A site that mixes nonpolar and charged groups asks a binder to cover hydrophobic surface while accommodating polar atoms that would otherwise be hydrated. The 8-oxo-dGTP diphosphatase from Bacteroidota presented such a site, with aliphatic and aromatic side chains on its N-terminal segment and strands, next to a loop and helix rich in glutamate. A series of nanobody (VHH) variants was ranked against it. All structures and changes in binding came from computation, with none measured experimentally.

Target sequence: MYIPILVTAAIIKKESKILIGKRAPNRHLAGYWEFPGGKMETGETPQECLKREIKEELGIIIKVNDFFMENEHQYDQKMIYLKAFECEYVSGEIVLKDHDQIEWVEVSEFVNFEFAAADIPFINALNGE

Starting nanobody sequence: QVQLVESGGGLVQAGGSLRLSCAASGFTLSDYIMAWFRRAPGKEREFVAAIVEGWGGRFYTDSVKGRFTISRDHAKNTVSLQMNSLRPEDTAVYYCAAVRTRKDQDEPTYYWGQGTRVTVSA

Modelled complex:
Amino acid sequence: MYIPILVTAAIIKKESKILIGKRAPNRHLAGYWEFPGGKMETGETPQECLKREIKEELGIIIKVNDFFMENEHQYDQKMIYLKAFECEYVSGEIVLKDHDQIEWVEVSEFVNFEFAAADIPFINALNGE
Amino acid sequence: QVQLVESGGGLVQAGGSLRLSCAASGFTLSDYIMAWFRRAPGKEREFVAAIVEGWGGRFYTDSVKGRFTISRDHAKNTVSLQMNSLRPEDTAVYYCAAVRTRKDQDEPTYYWGQGTRVTVSA
Repeated sequence: MYIPILVTAAIIKKESKILIGKRAPNRHLAGYWEFPGGKMETGETPQECLKREIKEELGIIIKVNDFFMENEHQYDQKMIYLKAFECEYVSGEIVLKDHDQIEWVEVSEFVNFEFAAADIPFINALNGE
Repeated sequence: QVQLVESGGGLVQAGGSLRLSCAASGFTLSDYIMAWFRRAPGKEREFVAAIVEGWGGRFYTDSVKGRFTISRDHAKNTVSLQMNSLRPEDTAVYYCAAVRTRKDQDEPTYYWGQGTRVTVSA
């Protein structure tokens, strides 16, 4: 008995690189890499959600640009509906709260990282489909 | 307080249509995810459809995609479920729900209606 869990993801660009984060040890799918983001609170827009989550998780300010892609993913008994947006890094120094590590990487470097299953469609699209 | 009252259930032949309605009071629809769930005989309650203003709109479980349409009317403070091409396996009690999610809560808060029965005969 589950509504879809509505989650945002930020594809944060700084020059030619994109920010990815490694999930903290005591979280579901610990050790997997993901695009930062978070669960929607009712009453906020996706853009408001992304700005809030990125500030809370990483301590930085971003500009949310265009909708990039969406994906539905089944985890156990839960359906996750994930919306990804193109974003730009604006300011701030990263402070890790929910991630074990972060990396700024080129798309060509994604092969060196193991991503959470829900993020893989975004990885494929960024690699040229 | 949050109150939800479903209506529009009944008996219908397979291939037919029904429109369920959910009258909401005690809250503003846009502050909640509005959803329909159903409980078939001998089964657990399952998600059917949801409408989230501002997020790309509407979500459906796979078995109803293309047949069911969720909609809302802010002036009447109601949520509806148009059910077309009904099948016997759609037989269930249908519940309207108002759902609130917050970052600091592990589980959403659900407010449920009493349900309205839909029976689809072969």

Residues were numbered sequentially along each chain, without an antibody numbering scheme. In the starting model, the nanobody's framework residues F37 and F47 covered the target's N-terminal segment, CDR2 lay against the strands bearing target L6 and Y81, and CDR3 followed the target loop around E41 and T42. Each round introduced one mutation into the parent sequence, meaning the highest-ranked design up to that point.

## Round 1: V52A

The CDR2 mutation V52A left computed binding essentially unchanged. Valine had rested against target L6 and M40, whereas alanine only grazed L6. Binder W55 gained a contact with target Y81, which may have offset the lost packing. The parent sequence kept its valine.

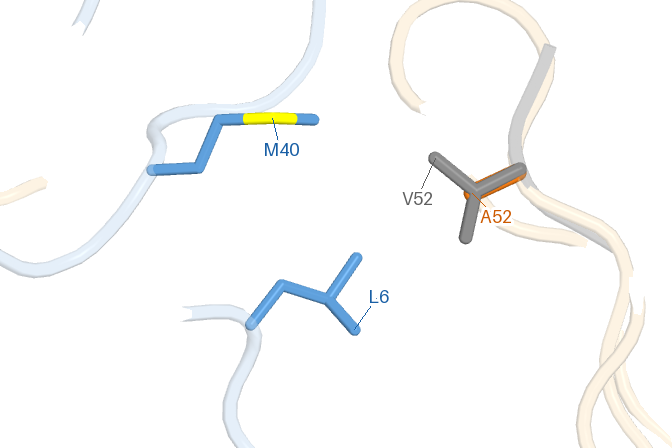
V52A beside target L6 and M40, with the old side chain in gray, the new one in orange and target residues in blue. Here and below, any dashes link polar atoms that lie close in one sampled model; the discussion ignores those that don't recur across predictions.

## Round 2: F59D

F59D, also in CDR2, was computed to be strongly unfavorable and was discarded. The phenyl ring had packed against target L6 and Y81, while the aspartate could not be placed reliably. A short, charged side chain was probably a poor substitute on this hydrophobic surface, although the uncertain geometry allowed no closer explanation.

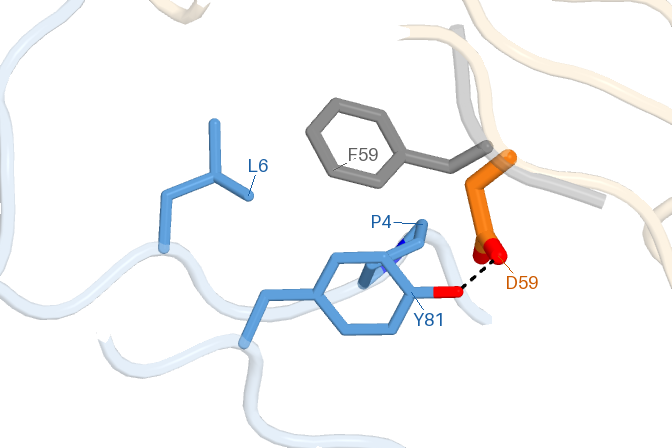
F59D with target P4, L6 and Y81.

## Round 3: K103R

In CDR3, K103R was expected to have little effect on affinity and was not retained. Lysine had formed salt bridges with target E53 and E56, close to the like charge of target R52. Arginine kept the E56 bridge, along with the packing and backbone hydrogen bond to target E41, but lost the E53 bridge. Elsewhere, binder F59 gained contact with target P4.

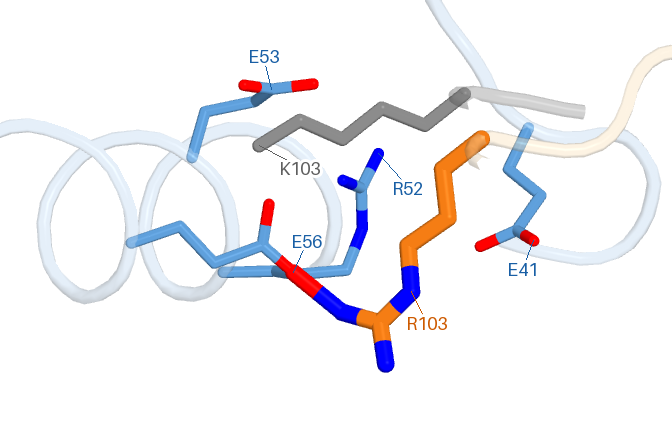
K103R among target E41, R52, E53 and E56.

## Round 4: R102F

Computed binding held steady with R102F in CDR3, so the parent sequence stood. Arginine had only brushed target E41, and phenylalanine found no lasting partner, leaving its ring with little to contribute. The neighboring binder residue K103 lost its salt bridge to target E53 without evident cost.

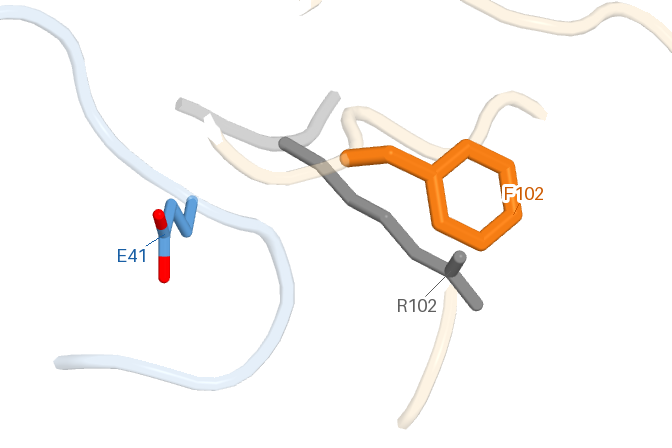
R102F near target E41.

## Round 5: R102G

Removing the same side chain with R102G was likewise computed to be neutral, and arginine stayed. A marginal contact with target E41 gave way to one with T42, and binder K103 again lost its bridge to target E53. Tolerance of both phenylalanine and glycine suggested that side-chain size mattered little here.

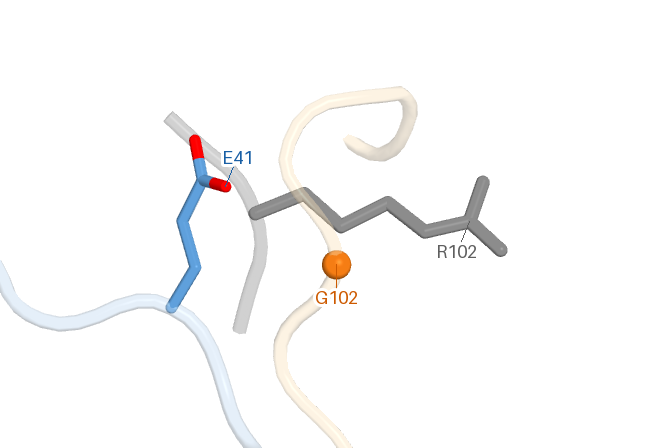
R102G near target E41.

## Round 6: K103N

K103N made no appreciable difference to predicted affinity and was not carried forward. Asparagine still lay against target E41, but the backbone hydrogen bond to that residue and the salt bridges to E53 and E56 were gone. These ion pairs may have been worth little once desolvation and repulsion from target R52 were taken into account.

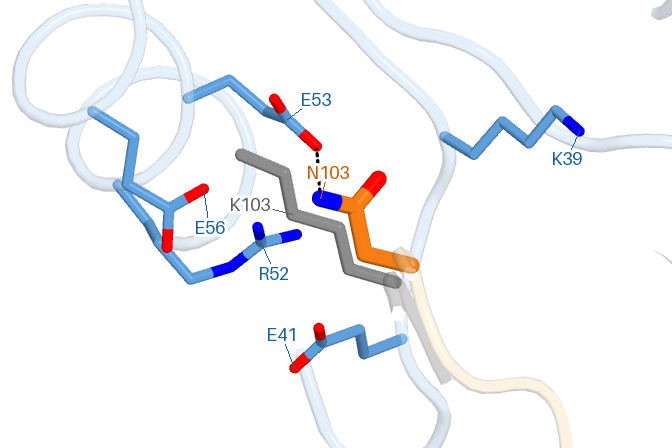
K103N with target K39, E41, R52, E53 and E56.

## Round 7: R100N

The CDR3 mutation R100N was computed to be neither favorable nor unfavorable. Both arginine and asparagine made only glancing contact with target T42. The adjacent binder residue T101 lost its hydrogen bond to the backbone of target M40, hinting that this bond contributed little. The parent sequence remained the same.

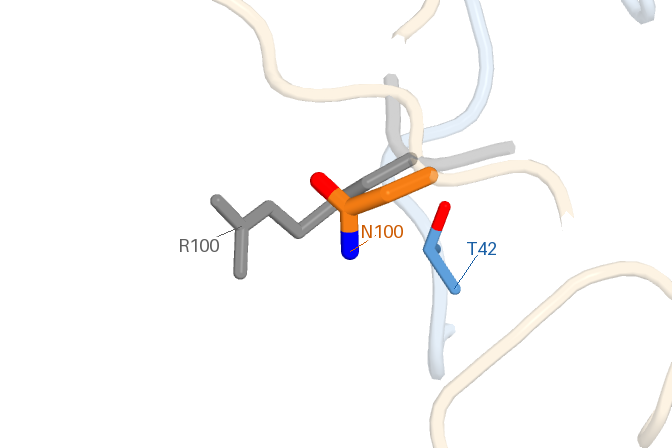
R100N next to target T42.

## Round 8: R100L

With R100L, computed binding again stayed about level. Leucine packed against target T42, which arginine had scarcely reached, but the closer fit apparently offered too little to alter the ranking. Arginine was kept.

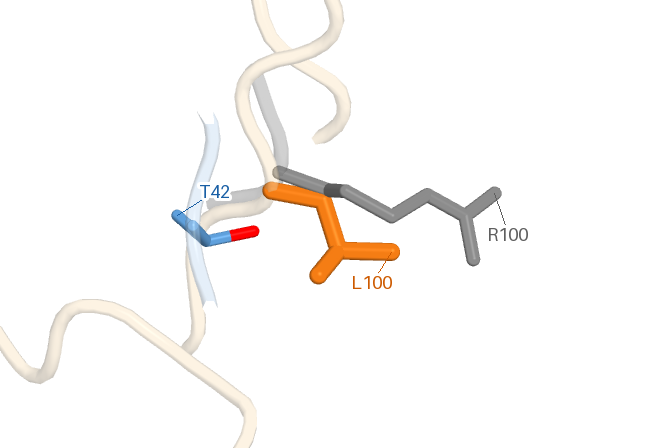
R100L next to target T42.

## Round 9: D106T

Further along CDR3, D106T was expected to leave affinity much as it was and was set aside. Aspartate had been at the edge of contact with target K39, and threonine made no persistent contact with the target. The opposite charges had not formed a salt bridge, so there was probably little to lose.

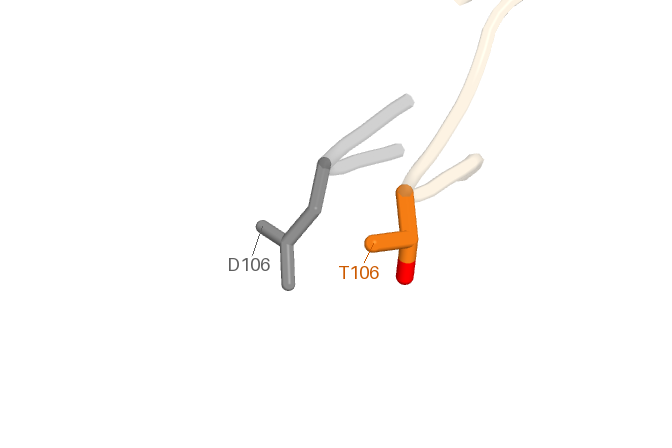
D106T, with no target residue near enough to be shown.

## Round 10: T101V

T101V in CDR3 was computed to be favorable and entered the parent sequence. Threonine had hydrogen-bonded to the backbone of target M40 and T42. Valine, which has a methyl group in place of the hydroxyl, instead packed against target K39 and T42 while its main chain remained hydrogen-bonded to T42. Elsewhere, binder F59 gained contact with target P4, and framework residue K65 lost its salt bridge to target E72.

A plausible reading was that the backbone already secured this stretch of CDR3, so nonpolar packing was worth more than a hydroxyl that had to shed water to form its bonds.

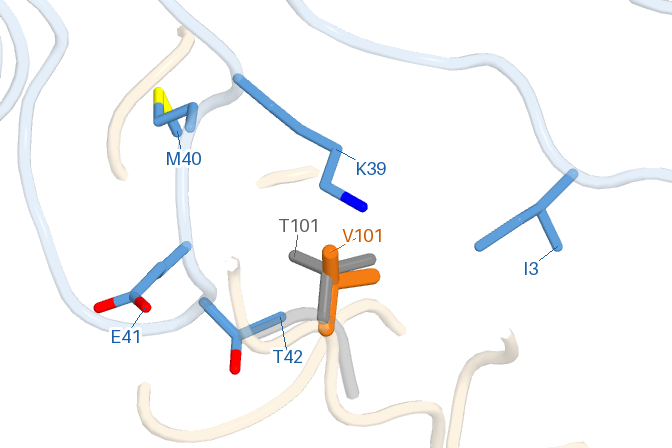
T101V with target I3, K39, M40, E41 and T42.

## Round 11: I33M

Computed binding went up with the CDR1 mutation I33M, which was carried forward alongside T101V. In the parent sequence, isoleucine had contacted target T42, whereas methionine lay against target I3 and P4. Its longer, unbranched side chain may have fitted this nonpolar segment better. The surroundings also shifted: binder A50 met target P4 and binder R102 packed against target E41, while binder V99 lost contact with target I3.

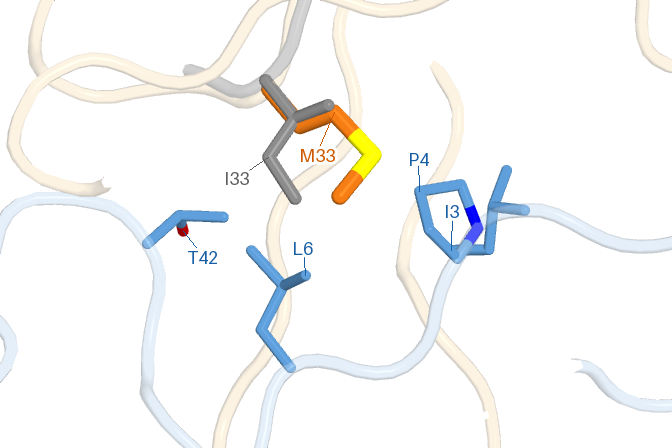
I33M with target I3, P4, L6 and T42.

## Round 12: W55F

W55F in CDR2 was expected to reduce affinity, and tryptophan was retained. It had spanned target L6, V7, M40, Y81, L82 and K83. Phenylalanine preserved much of this packing and the backbone hydrogen bond to K83, but no longer reached V7 or L82, suggesting that the smaller ring filled the site less completely. Binder R102 also lost its packing and salt bridge with target E41, which may have added to the penalty.

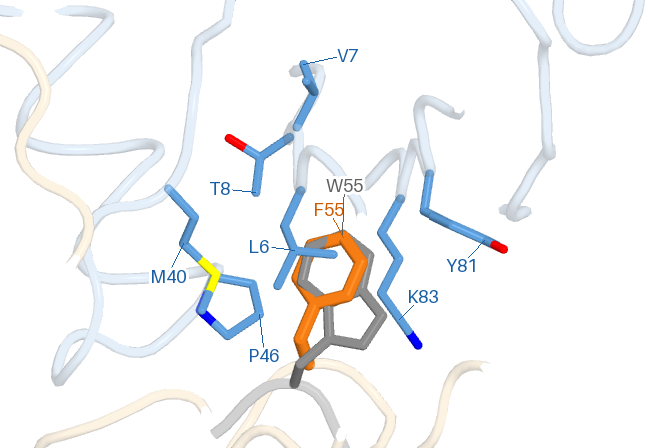
W55F among target L6, V7, T8, M40, P46, Y81 and K83.

## Round 13: V52D

The CDR2 mutation V52D was expected to enhance affinity and joined T101V and I33M in the parent sequence. Aspartate contacted target L6, as valine had, and binder M33 extended its packing to L6. No salt bridge or hydrogen bond to the target appeared for the carboxylate, so its contacts did not explain the gain. An indirect effect through M33 was possible. Alanine had been neutral here, but was tested before the methionine was present.

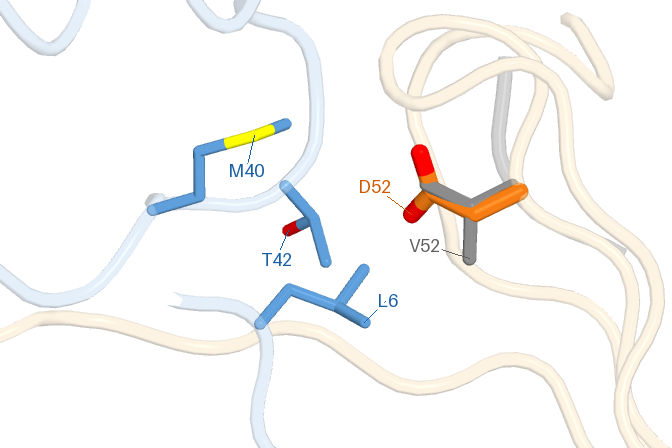
V52D beside target L6, M40 and T42.

## Round 14: W55L

Computed binding went down sharply with W55L, which was rejected. Leucine touched target L6, M40, P46 and K83, but lacked tryptophan's contacts with V7, Y81 and L82 and its backbone hydrogen bond to K83. Together with the milder loss for phenylalanine in an earlier parent sequence, this suggested that both the size and the flat aromatic face of the indole mattered.

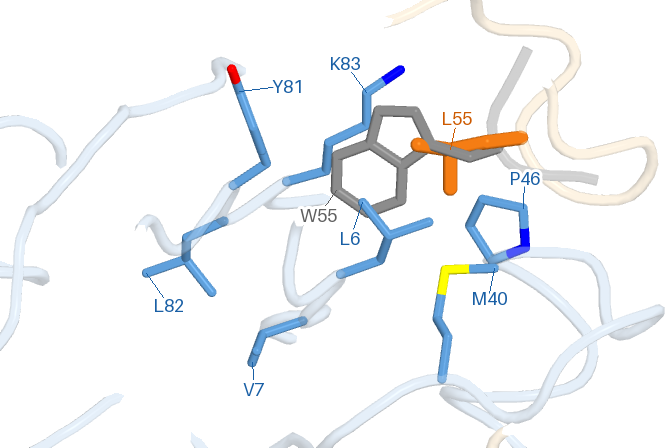
W55L among target L6, V7, M40, P46, Y81, L82 and K83.

## Round 15: G54Y

At the adjacent CDR2 position, G54Y was computed to be roughly neutral. Glycine had made only faint contact with target M40, E44, T45 and P46, while tyrosine lay along G43, E44 and T45. Covering this polar loop probably offered little hydrophobic benefit, and the parent sequence kept glycine.

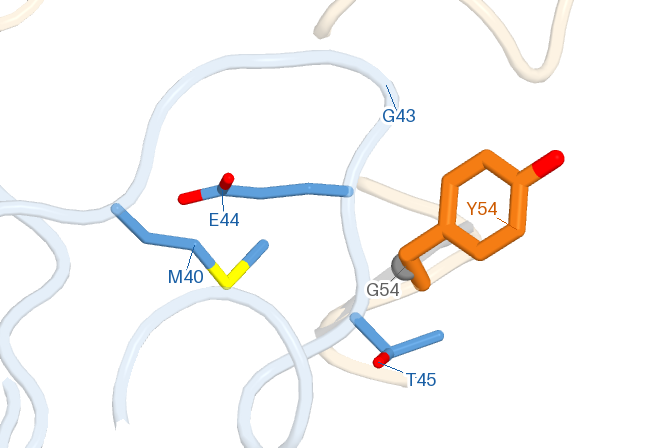
G54Y with target M40, G43, E44 and T45.

## Round 16: S30H

Predicted affinity hardly moved with S30H in CDR1, and the mutation was not adopted. Serine and histidine each only skimmed target G43, consistent with a position on the rim of the interface. Binder W55 lost its contact with target V7 without an apparent penalty.

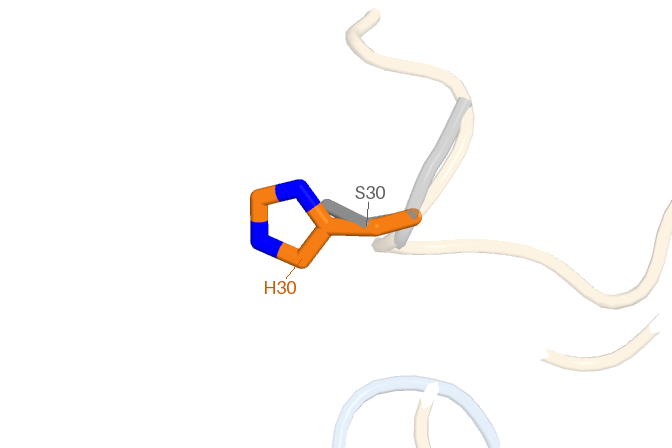
S30H, with no target residue close enough to appear.

## Round 17: F59S

F59S in CDR2 was expected to reduce affinity greatly, so phenylalanine remained. Its ring had covered target P4, L6 and Y81, whereas serine reached P4 and Y81 but lost L6. As aspartate had also fared very poorly, the likely common cause was the loss of a large nonpolar surface, since charge alone could not account for both results.

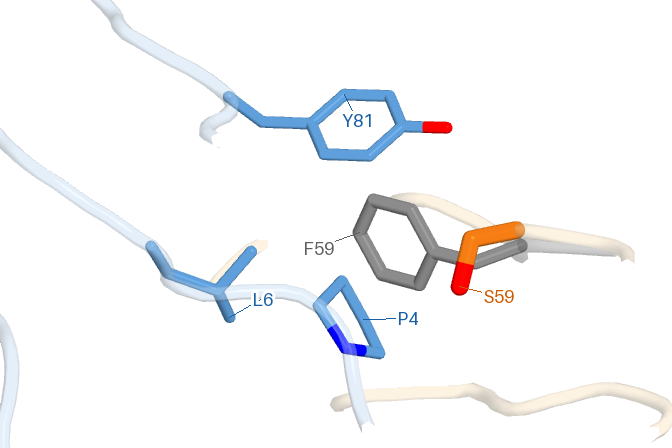
F59S with target P4, L6 and Y81.

## The final design and the preferences of the site

The best design overall carried I33M/V52D/T101V. Its computed binding was far better than that of the starting nanobody, and its interface was predicted with confidence.

Final nanobody sequence: QVQLVESGGGLVQAGGSLRLSCAASGFTLSDYMMAWFRRAPGKEREFVAAIDEGWGGRFYTDSVKGRFTISRDHAKNTVSLQMNSLRPEDTAVYYCAAVRVRKDQDEPTYYWGQGTRVTVSA

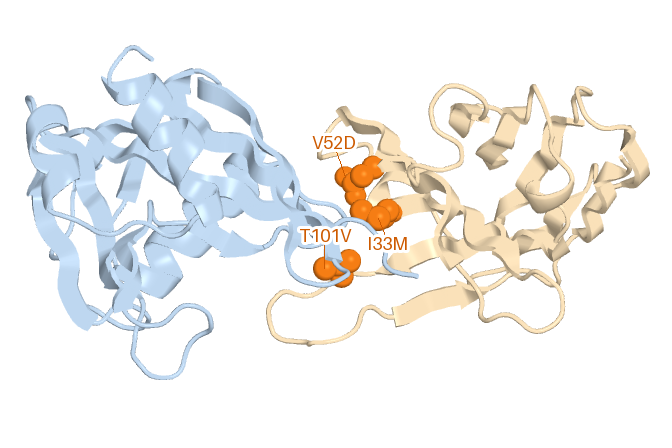
The whole final complex, with the target in pale blue, the binder in pale orange and the side chains of I33M/V52D/T101V as orange spheres.

The predictions favored a binder built around large aromatic side chains in CDR2: tryptophan at position 55, spread over target L6, V7, M40 and Y81 to K83, and phenylalanine at position 59, covering target P4, L6 and Y81. They also favored methionine at binder position 33 against target I3, P4 and L6, and valine at position 101, with its backbone hydrogen-bonded to target T42. In that setting, aspartate was preferred to valine at binder position 52, for reasons that remained unclear. Binder F37, F47, P108 and Y110 completed the modelled packing around target I3, although none was varied.

The changes to avoid, according to the predictions, were a smaller side chain at binder position 55 and a small polar or charged one at position 59. Added bulk at binder positions 30 and 54 brought no computed benefit, and the substitutions tried at the charged CDR3 positions 100, 102, 103 and 106 made little difference. Predicted affinity appeared to depend much more on covering the target's hydrophobic patch than on pairing with its glutamates.